Client: The target is a TIGR03667 family PPOX class F420-dependent oxidoreductase from a Chloroflexota bacterium, possibly one domain of it: MSDNIHDFEDLIRDSQFAWFTTVRADGQPQPTPVWFIWDGATFVIYSQPQAQKVRNLRANPKVALSFAGDDEGEEYLVVMGHAAIDAQAPAPKDNAAYMAKYSAGIANIDMTPDSFNATFSLAIRITPMRVRGE

The starting nanobody, numbered sequentially along its chain, is: QVQLVESGGGLVQAGGSLRLSCVVSGSISDDYILGWYRQAPGKQRELVAAISQSDNTNYVDSVKGRFTISKDNAKKTVYLQMNSLKPEDTADYFCNLLDLDFLLRRVWGQGTQVTVSS

Here is the predicted structure of the unmutated complex.
């Protein structure tokens, strides 16, 4: 077991999605799947502005990202961190790493870079605080 | 469980109009996109129009200016207003919900046939 996120950069890079857990006003954890980019220090996620995950993180910035490397629970990473809206982040279509990773997925949900940009307009930045993984 | 039920299809002459409706029932997620797709015989199903929760719309080029997607959140209904219909618009029309909380799961209606005669 490791607590160094840099030991897991292959898992992060190779994961198509992560489970993003936010906490509802009544204290209930709410995991949802997200697309993301890791830049070596933080994660960036894009969301619709009215999504429940956005309301949750505005009220409580403590979040988790969970990555499964296999179906057996032998490879995994859990990132505990803080989420904030980042108005200075590039829009999705201007995030080259994000477009490189997800252009096929965007097309598969019948979107263009422009329509994805208009729909998933809110950038969420997640700063890791503590990690556990194997 | 989410269900989608379309209505409003039928036979119409070229140049005419139809309004399709799709009633969404059951418990929908907090994060979704609604859309209309169509499938002509022997062809792949294709997107016609989509609408986000913030009412951002997207249309395939062949219908821009002729079709309008809209929704009524109180009635849990999504609409497709189809004007200036052409024979090439003849297809089965399907309502779709893209559920962003369940690994991009799609829920489909049963479809409603639109036939445009020349």
């Amino acid at each position: 077991m490791s607590d160094n996120i840099h030991d897991f950069e292959d898992l992060i890079r190779d994961s198509q999605f992560a489970w993003f857990t936010t906490v509802r006003a009544d204290g209930q954890p709410q995991p949802t799947p997200v697309w993301f980019i890791w830049d070596g220090a933080t994660f960036v996620i894009y969301s619709q502005p009215q999504a429940q995950k956005v309301r949750n993180l505005r009220a409580n910035p403590k979040v988790a990202l969970s990555f499964a490397g296999d179906d057996e629970g032998e490879e995994y990473l859990v990132v505990m961190g803080h989420a904030a809206i980042d108005a200075q982040a590039p829009a999705p279509k201007d995030n080259a790493a994000y477009m490189a990773k997800y252009s096929a997925g965007i097309a598969n949900i019948d979107m263009t870079p422009d329509s994805f940009n208009a729909t998933f307009s809110l950038a969420i930045r997640i700063t890791p605080m503590r990690v556990r993984g194997e | 469980q989410v269900q989608l039920v379309e209505s409003g299809g039928g036979l119409v002459q070229a140049g005419g109009s139809l309004r399709l409706s799709c009633v969404v029932s059951g418990s929908i997620s907090d994060d979704y996109i609604l859309g209309w797709y169509r499938q002509a015989p022997g062809k792949q199903r294709e997107l016609v129009a989509a609408i986000s929760q913030s009412d951002n719309t997207n249309y395939v080029d062949s219908v821009k200016g002729r079709f309008t997607i809209s929704k009524d959140n109180a009635k849990k209904t999504v609409y497709l207003q189809m004007n200036s219909l052409k024979p090439e618009d003849t297809a089965d029309y399907f309502c779709n919900l893209l559920d962003l909380d369940f690994l991009l799961r799609r829920v489909w209606g049963q479809g409603t046939q639109v036939t445009v005669s020349s």

Consultant: Every structure and binding outcome here is predicted by computation, not measured.

Client: The first mutant has N to Y at position 58 and L to W at position 98. Binder N58, in CDR2, lies against target S115, and L98, in CDR3, against target I109. Would it lose grip?

Consultant: Yes, its predicted grip is far looser than that of the reference, our starting design. No reliable binding arrangement emerges. Either large ring may crowd the interface.

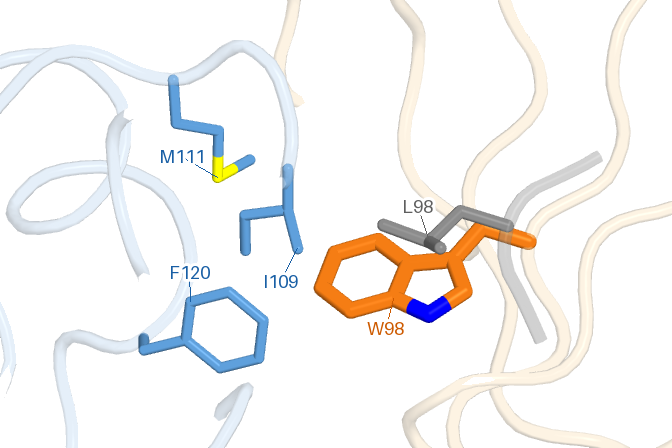
L to W at position 98 near target I109, M111 and F120, with the old side chain gray, the new orange and target residues blue. These views use one predicted model apiece and draw its polar contacts as dashes; the text goes by what most predictions agree on, which may be fewer bonds.

Client: Next come S to R at position 54 and L to N at position 100. Binder S54 hydrogen-bonds to target Q50, and L100 touches target F120. Better, worse or a tie?

Consultant: Worse by far, in the prediction. R54 rests on target P49 and Q50 without the hydrogen bond, while N100 still meets F120. Losing that bond could be costly, as could placing a polar amide against an aromatic ring.

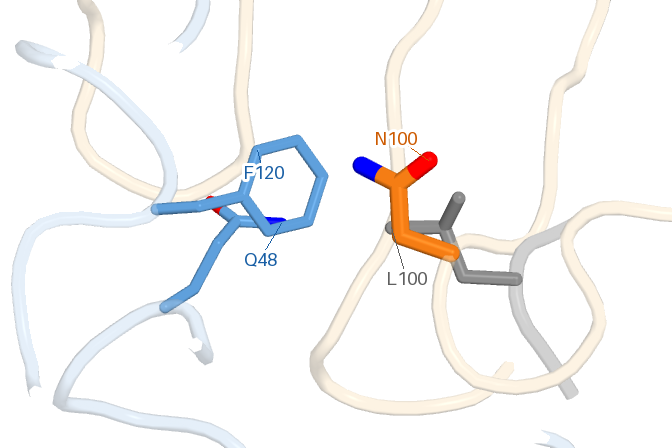
L to N at position 100, with target Q48 and F120.

Client: Do D to Y at position 31 and N to L at position 58 strengthen binding? Binder D31, in CDR1, hydrogen-bonds to target Q48, touches A51 and forms a salt bridge with K53. Binder N58 touches target S115.

Consultant: No, predicted binding gets much weaker, and the complex cannot be modelled confidently. Tyrosine lacks the negative charge that pairs with K53, a plausible cause, though L58 may contribute.

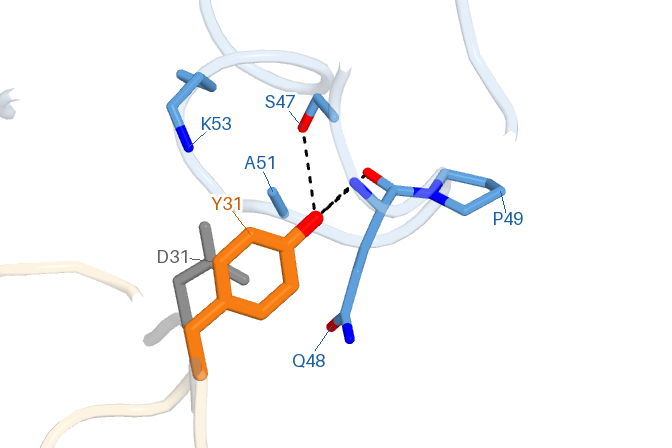
D to Y at position 31, with target Q48, A51 and K53.

Client: Take D to V at position 30 with D to Q at position 31. Binder D30 pairs with target R24 and touches Q52, while D31 engages target Q48, A51 and K53. Would the grip loosen?

Consultant: Yes, the computed grip loosens greatly, leaving no trustworthy pose. Both substitutions remove an acid facing a basic target residue, so lost charge pairing is the likely reason.

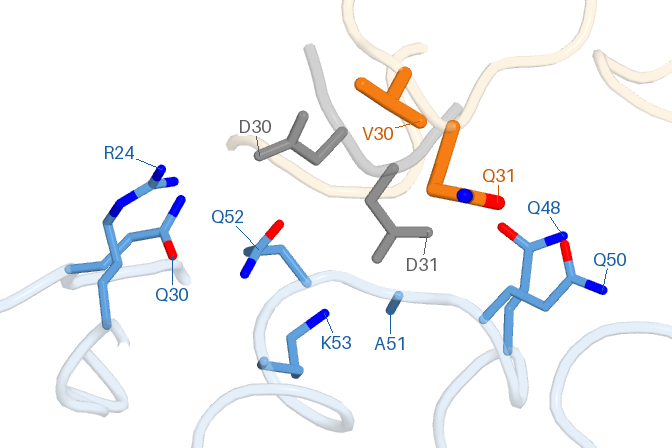
D to V at position 30 and D to Q at position 31, with target R24, Q48 and K53.

Client: How would you tag L to W at position 104? This CDR3 leucine sits against target W35 and I109.

Consultant: Better, as predicted, and this mutant becomes the reference. W104 leaves I109 and spreads over target F17, P33, V34 and W35. A broad aromatic side chain probably suits this hydrophobic patch.

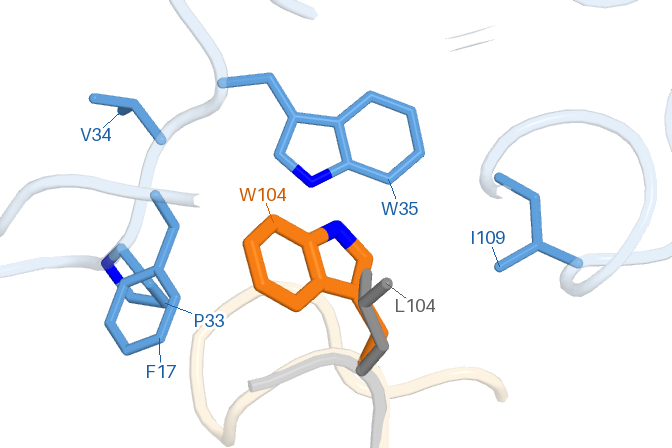
L to W at position 104, with target F17, P33, V34, W35 and I109.

Client: With W104 carried forward, does S to A at position 52 strengthen binding? This CDR2 serine only grazes target Q48 and T119.

Consultant: No, predicted binding stays about the same, so the reference stands. A52 grazes the same residues, which suggests the serine hydroxyl contributes little.

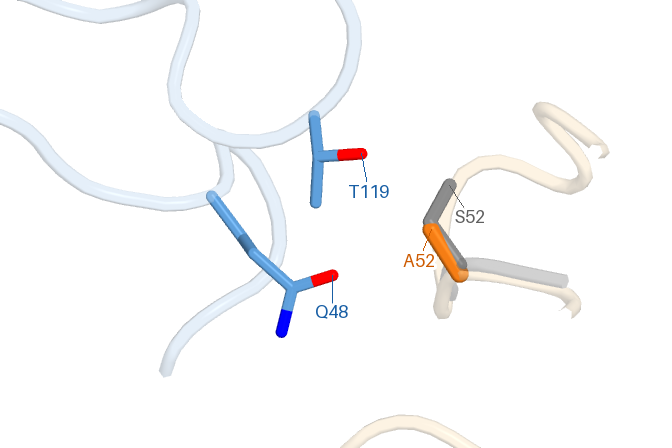
S to A at position 52, with target Q48 and T119.

Client: Would L to I at position 98 cost any grip? The leucine contacts target I109.

Consultant: No, the modelled grip is about the same, and L98 stays. Isoleucine also rests on I109, so a similarly sized hydrophobic side chain appears to serve equally well.

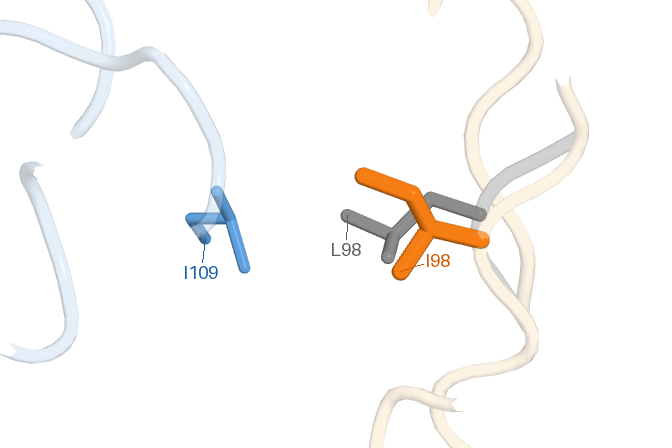
L to I at position 98, with target I109.

Client: Now tag D to S at position 30 with Q to T at position 53. In the reference, binder D30 pairs with target R24, hydrogen-bonds to Q30 and touches Q52. Binder Q53 hydrogen-bonds to target Q48 through both backbone and side chain.

Consultant: Worse, by prediction. S30 hydrogen-bonds to the backbone of target Q52, and T53 keeps only the backbone bond to Q48. New hydrogen bonds from binder S52 and S54 apparently fail to make up for the lost salt bridge and side-chain bonds.

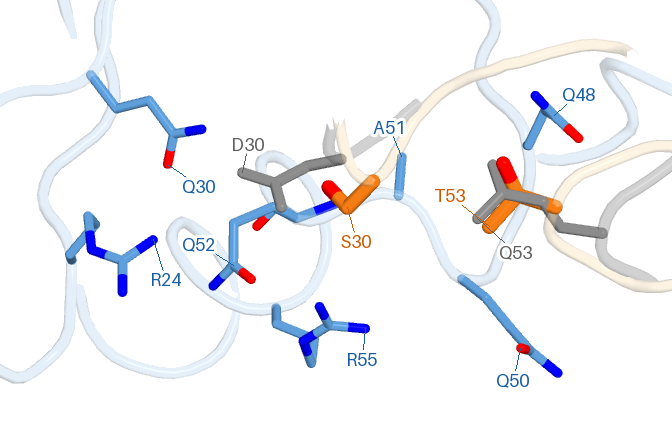
D to S at position 30 and Q to T at position 53, with target R24, Q30, Q48 and Q52.

Client: Does R to K at position 106 strengthen binding? This CDR3 arginine forms a salt bridge with target D110 and hydrogen-bonds to the backbone of I109.

Consultant: No, computed binding is about level, and R106 stays. Lysine keeps the salt bridge and bonds to the backbone of target N108 instead. The positive charge seems to matter more than which residue supplies it.

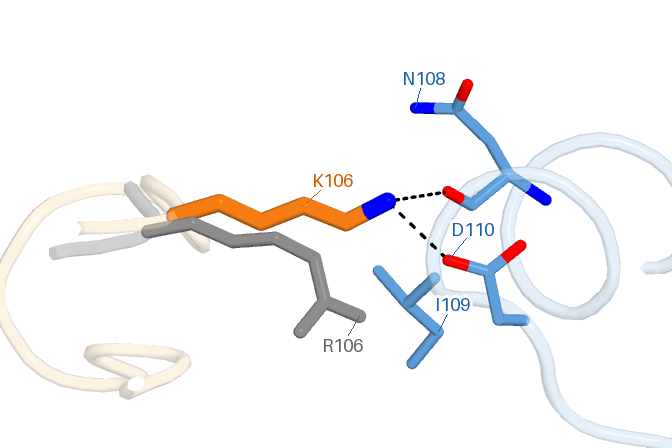
R to K at position 106, with target N108, I109 and D110.

Client: And R to Y at position 106, replacing the same partner of target D110 and I109? Would that lose grip?

Consultant: Yes, the predicted grip is much looser. Y106 hydrogen-bonds to target D110 and the backbones of N108 and I109, and lies against I109. Yet it is uncharged, and these contacts apparently cannot replace the salt bridge.

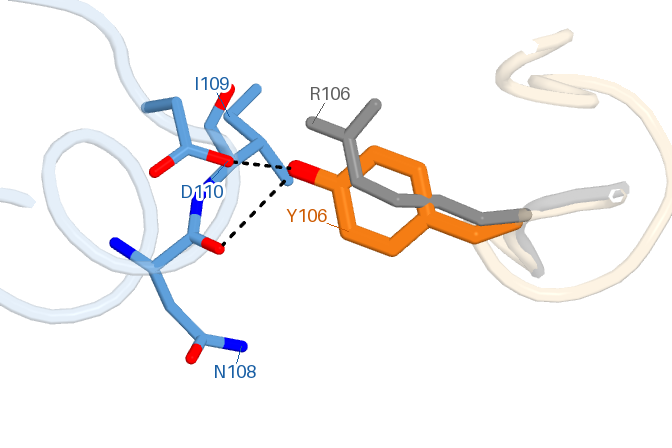
R to Y at position 106, with target N108, I109 and D110.

Client: Which tag fits W to F at position 104? The tryptophan covers target F17, P33, V34 and W35.

Consultant: A predicted tie, so W104 stays. F104 touches target W35 and I109, just as leucine did, so the contacts alone don't explain why it matches tryptophan. An aromatic ring may be what counts.

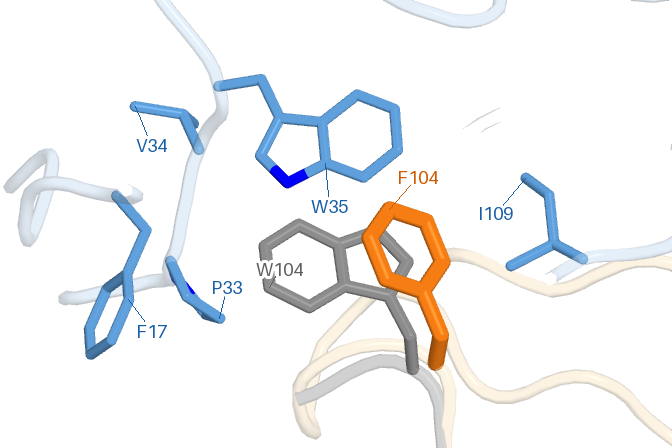
W to F at position 104, with target F17, P33, V34, W35 and I109.

Client: Do S to Y at position 52 and Q to S at position 53 strengthen binding? Binder S52 skims target Q48 and T119, and Q53 hydrogen-bonds to Q48.

Consultant: No, modelled binding is far weaker. Y52 presses on target T119, and S53 scarcely reaches Q48. Binder D31 and Y32 also lose their bonds to Q48, so disruption around that glutamine is a likely cause.

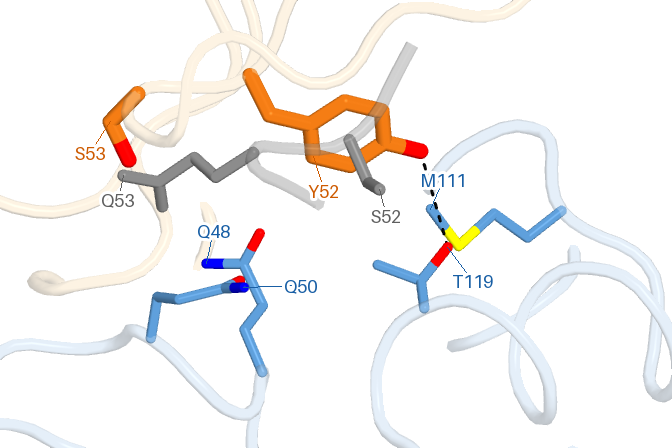
S to Y at position 52 and Q to S at position 53, with target Q48, Q50, M111 and T119.

Client: Would S to D at position 52 loosen the grip, starting from that same light contact with target Q48 and T119?

Consultant: Yes, the expected grip loosens sharply. D52 hydrogen-bonds to target Q50, but binder D31 and Y32 lose their bonds to Q48, and target K53 pairs with binder D101 instead of D31. A charge here seems to unsettle the surrounding polar network.

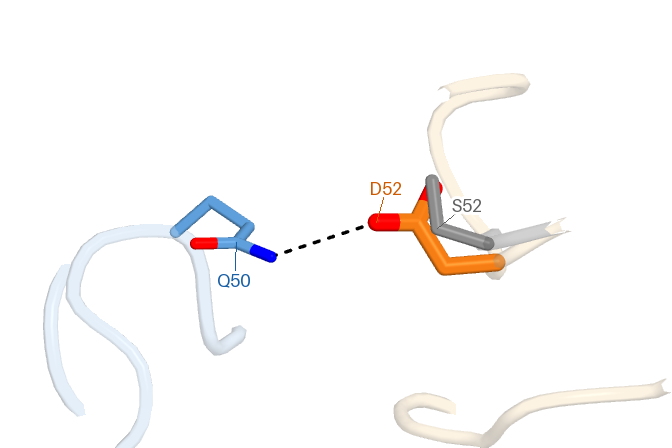
S to D at position 52, with target Q50 and the old binder laid onto the new pose.

Client: Tag I to N at position 33 with R to S at position 106. Binder I33, in CDR1, contacts target T119 and F120, while R106 engages target I109 and D110.

Consultant: Far worse, in the prediction, with no dependable pose. Losing the charge at 106 fits the tyrosine result, but a polar residue facing F120 could also hurt.

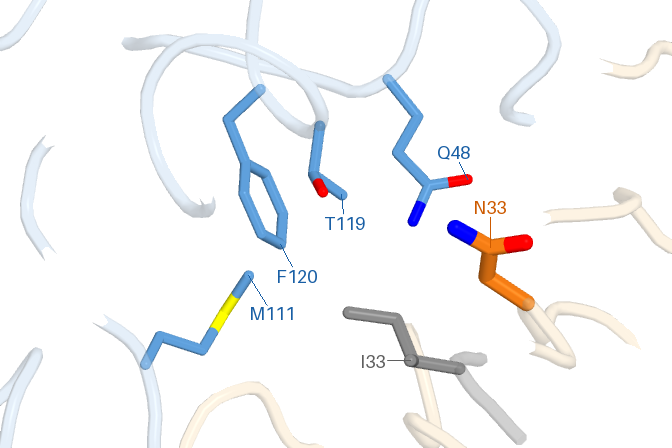
I to N at position 33, with target Q48, M111, T119 and F120.

Client: Do N to D at position 58 and L to F at position 100 strengthen binding? The old residues touch target S115 and F120, respectively.

Consultant: No, predicted binding stays about the same, and neither is kept. D58 still touches S115, while F100 reaches target I109 as well as F120. Binder D30 trades target R24 for R55 and loses Q30 and Q52, so gains and losses may cancel.

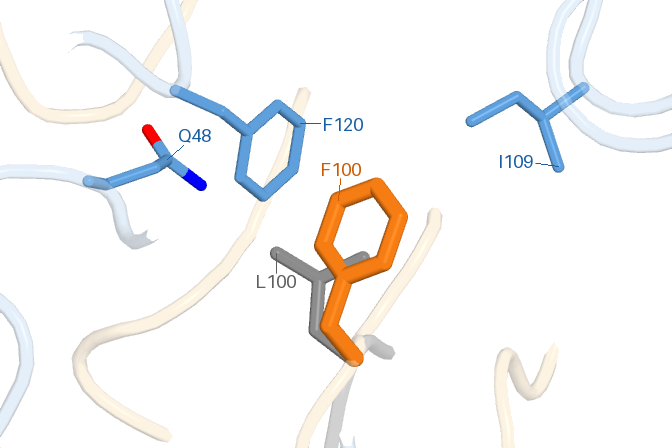
L to F at position 100, with target Q48, I109 and F120.

Client: Would D to L at position 31 with N to G at position 58 lose grip? Binder D31 engages target Q48, A51 and K53, and N58 meets target S115.

Consultant: Yes, the computed grip is far looser, and no convincing complex forms. Every mutant replacing D31 has fared this way, suggesting the acid matters, although each carries another substitution too.

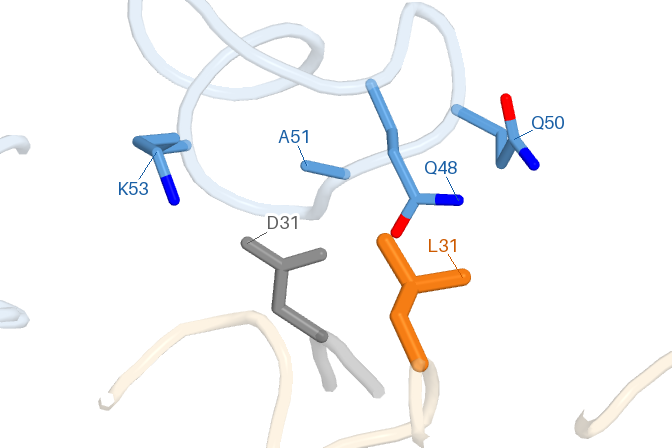
D to L at position 31, with target Q48, Q50, A51 and K53.

Client: What about S to Y at position 52 alone, where serine brushes target Q48 and T119? Better, worse or a tie?

Consultant: Much worse, as modelled. Y52 lies against target M111 and T119, while binder D31, N58 and W104 lose touch with target A51, S115 and V34, respectively. The ring is probably too bulky, and it lowers predicted binding even with binder Q53 intact.

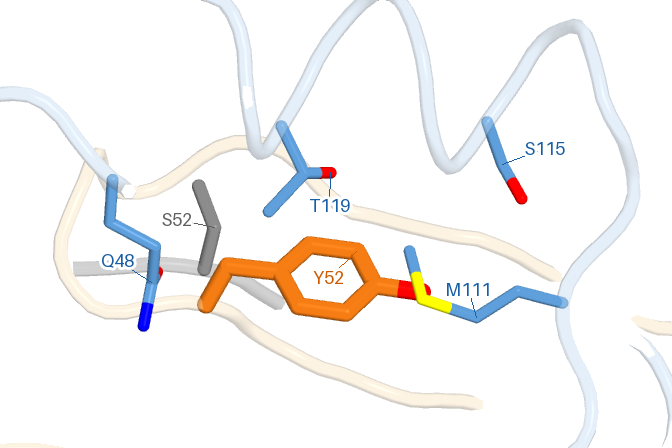
S to Y at position 52, with target Q48, M111, S115 and T119.

Client: Do N to V at position 56 and N to D at position 58 strengthen binding? In CDR2 of the reference, N56 hardly reaches target A118 and T119, and N58 touches target S115.

Consultant: Yes, predicted binding strengthens, and this mutant becomes the reference. V56 settles against A118, while D58 stays on S115. Valine against alanine is a plausible hydrophobic gain, but neither substitution appears alone, so the credit belongs to the pair.

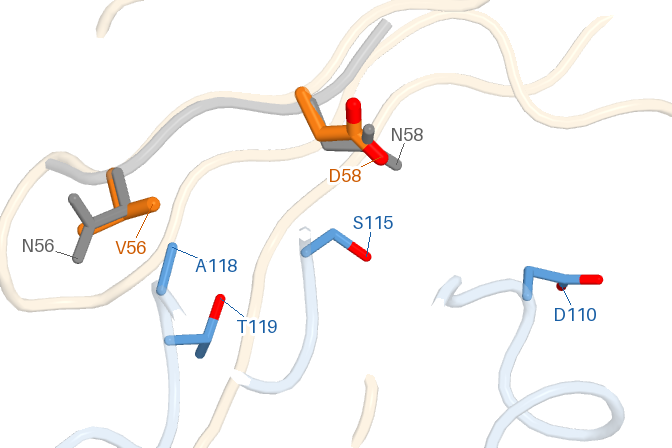
N to V at position 56 and N to D at position 58, with target D110, S115, A118 and T119.

Client: Which design is best overall?

Consultant: That last mutant, with V56, D58 and W104. It is predicted to bind better than the start, with a confidently modelled interface. Its sequence is: QVQLVESGGGLVQAGGSLRLSCVVSGSISDDYILGWYRQAPGKQRELVAAISQSDVTDYVDSVKGRFTISKDNAKKTVYLQMNSLKPEDTADYFCNLLDLDFLWRRVWGQGTQVTVSS

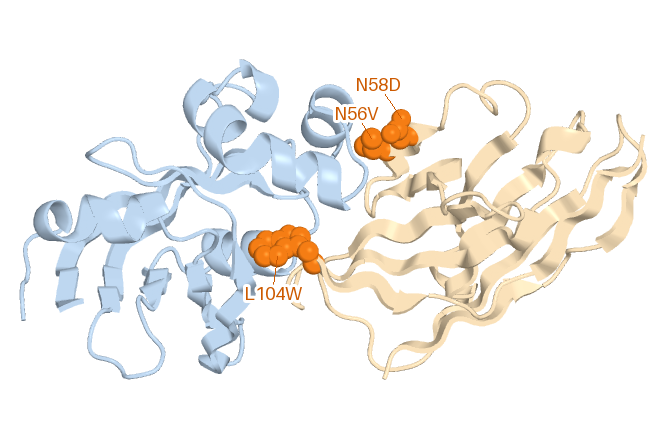
The final complex, with the target pale blue, the binder pale orange and side chains that differ from the start as orange spheres.

Client: So what does this target want from a binder?

Consultant: The predictions favor charge pairing alongside hydrophobic packing. Binder position 106 needs a positive side chain, R or K, for target D110, which framework Y37 and L47 also contact. Acids at binder 30 and 31 appear to suit target R24 and K53, though that evidence comes from paired substitutions. Target Q48 is a hub for hydrogen bonds from binder D31, Y32 and Q53.

For packing, they favor W or F at binder 104 by target W35, beside binder L103. L or I fits binder 98 against target I109, and hydrophobic residues at binder 33 and 100 seem to suit target F120. Binder V56 and D58 are favored together, facing target A118 and S115.

Keep binder 52 small and uncharged, as S or A, and avoid Y or D there. Above all, avoid trading the salt bridges or the bonds to target Q48 for other contacts, since an interface can gain contacts and still be predicted to bind more weakly.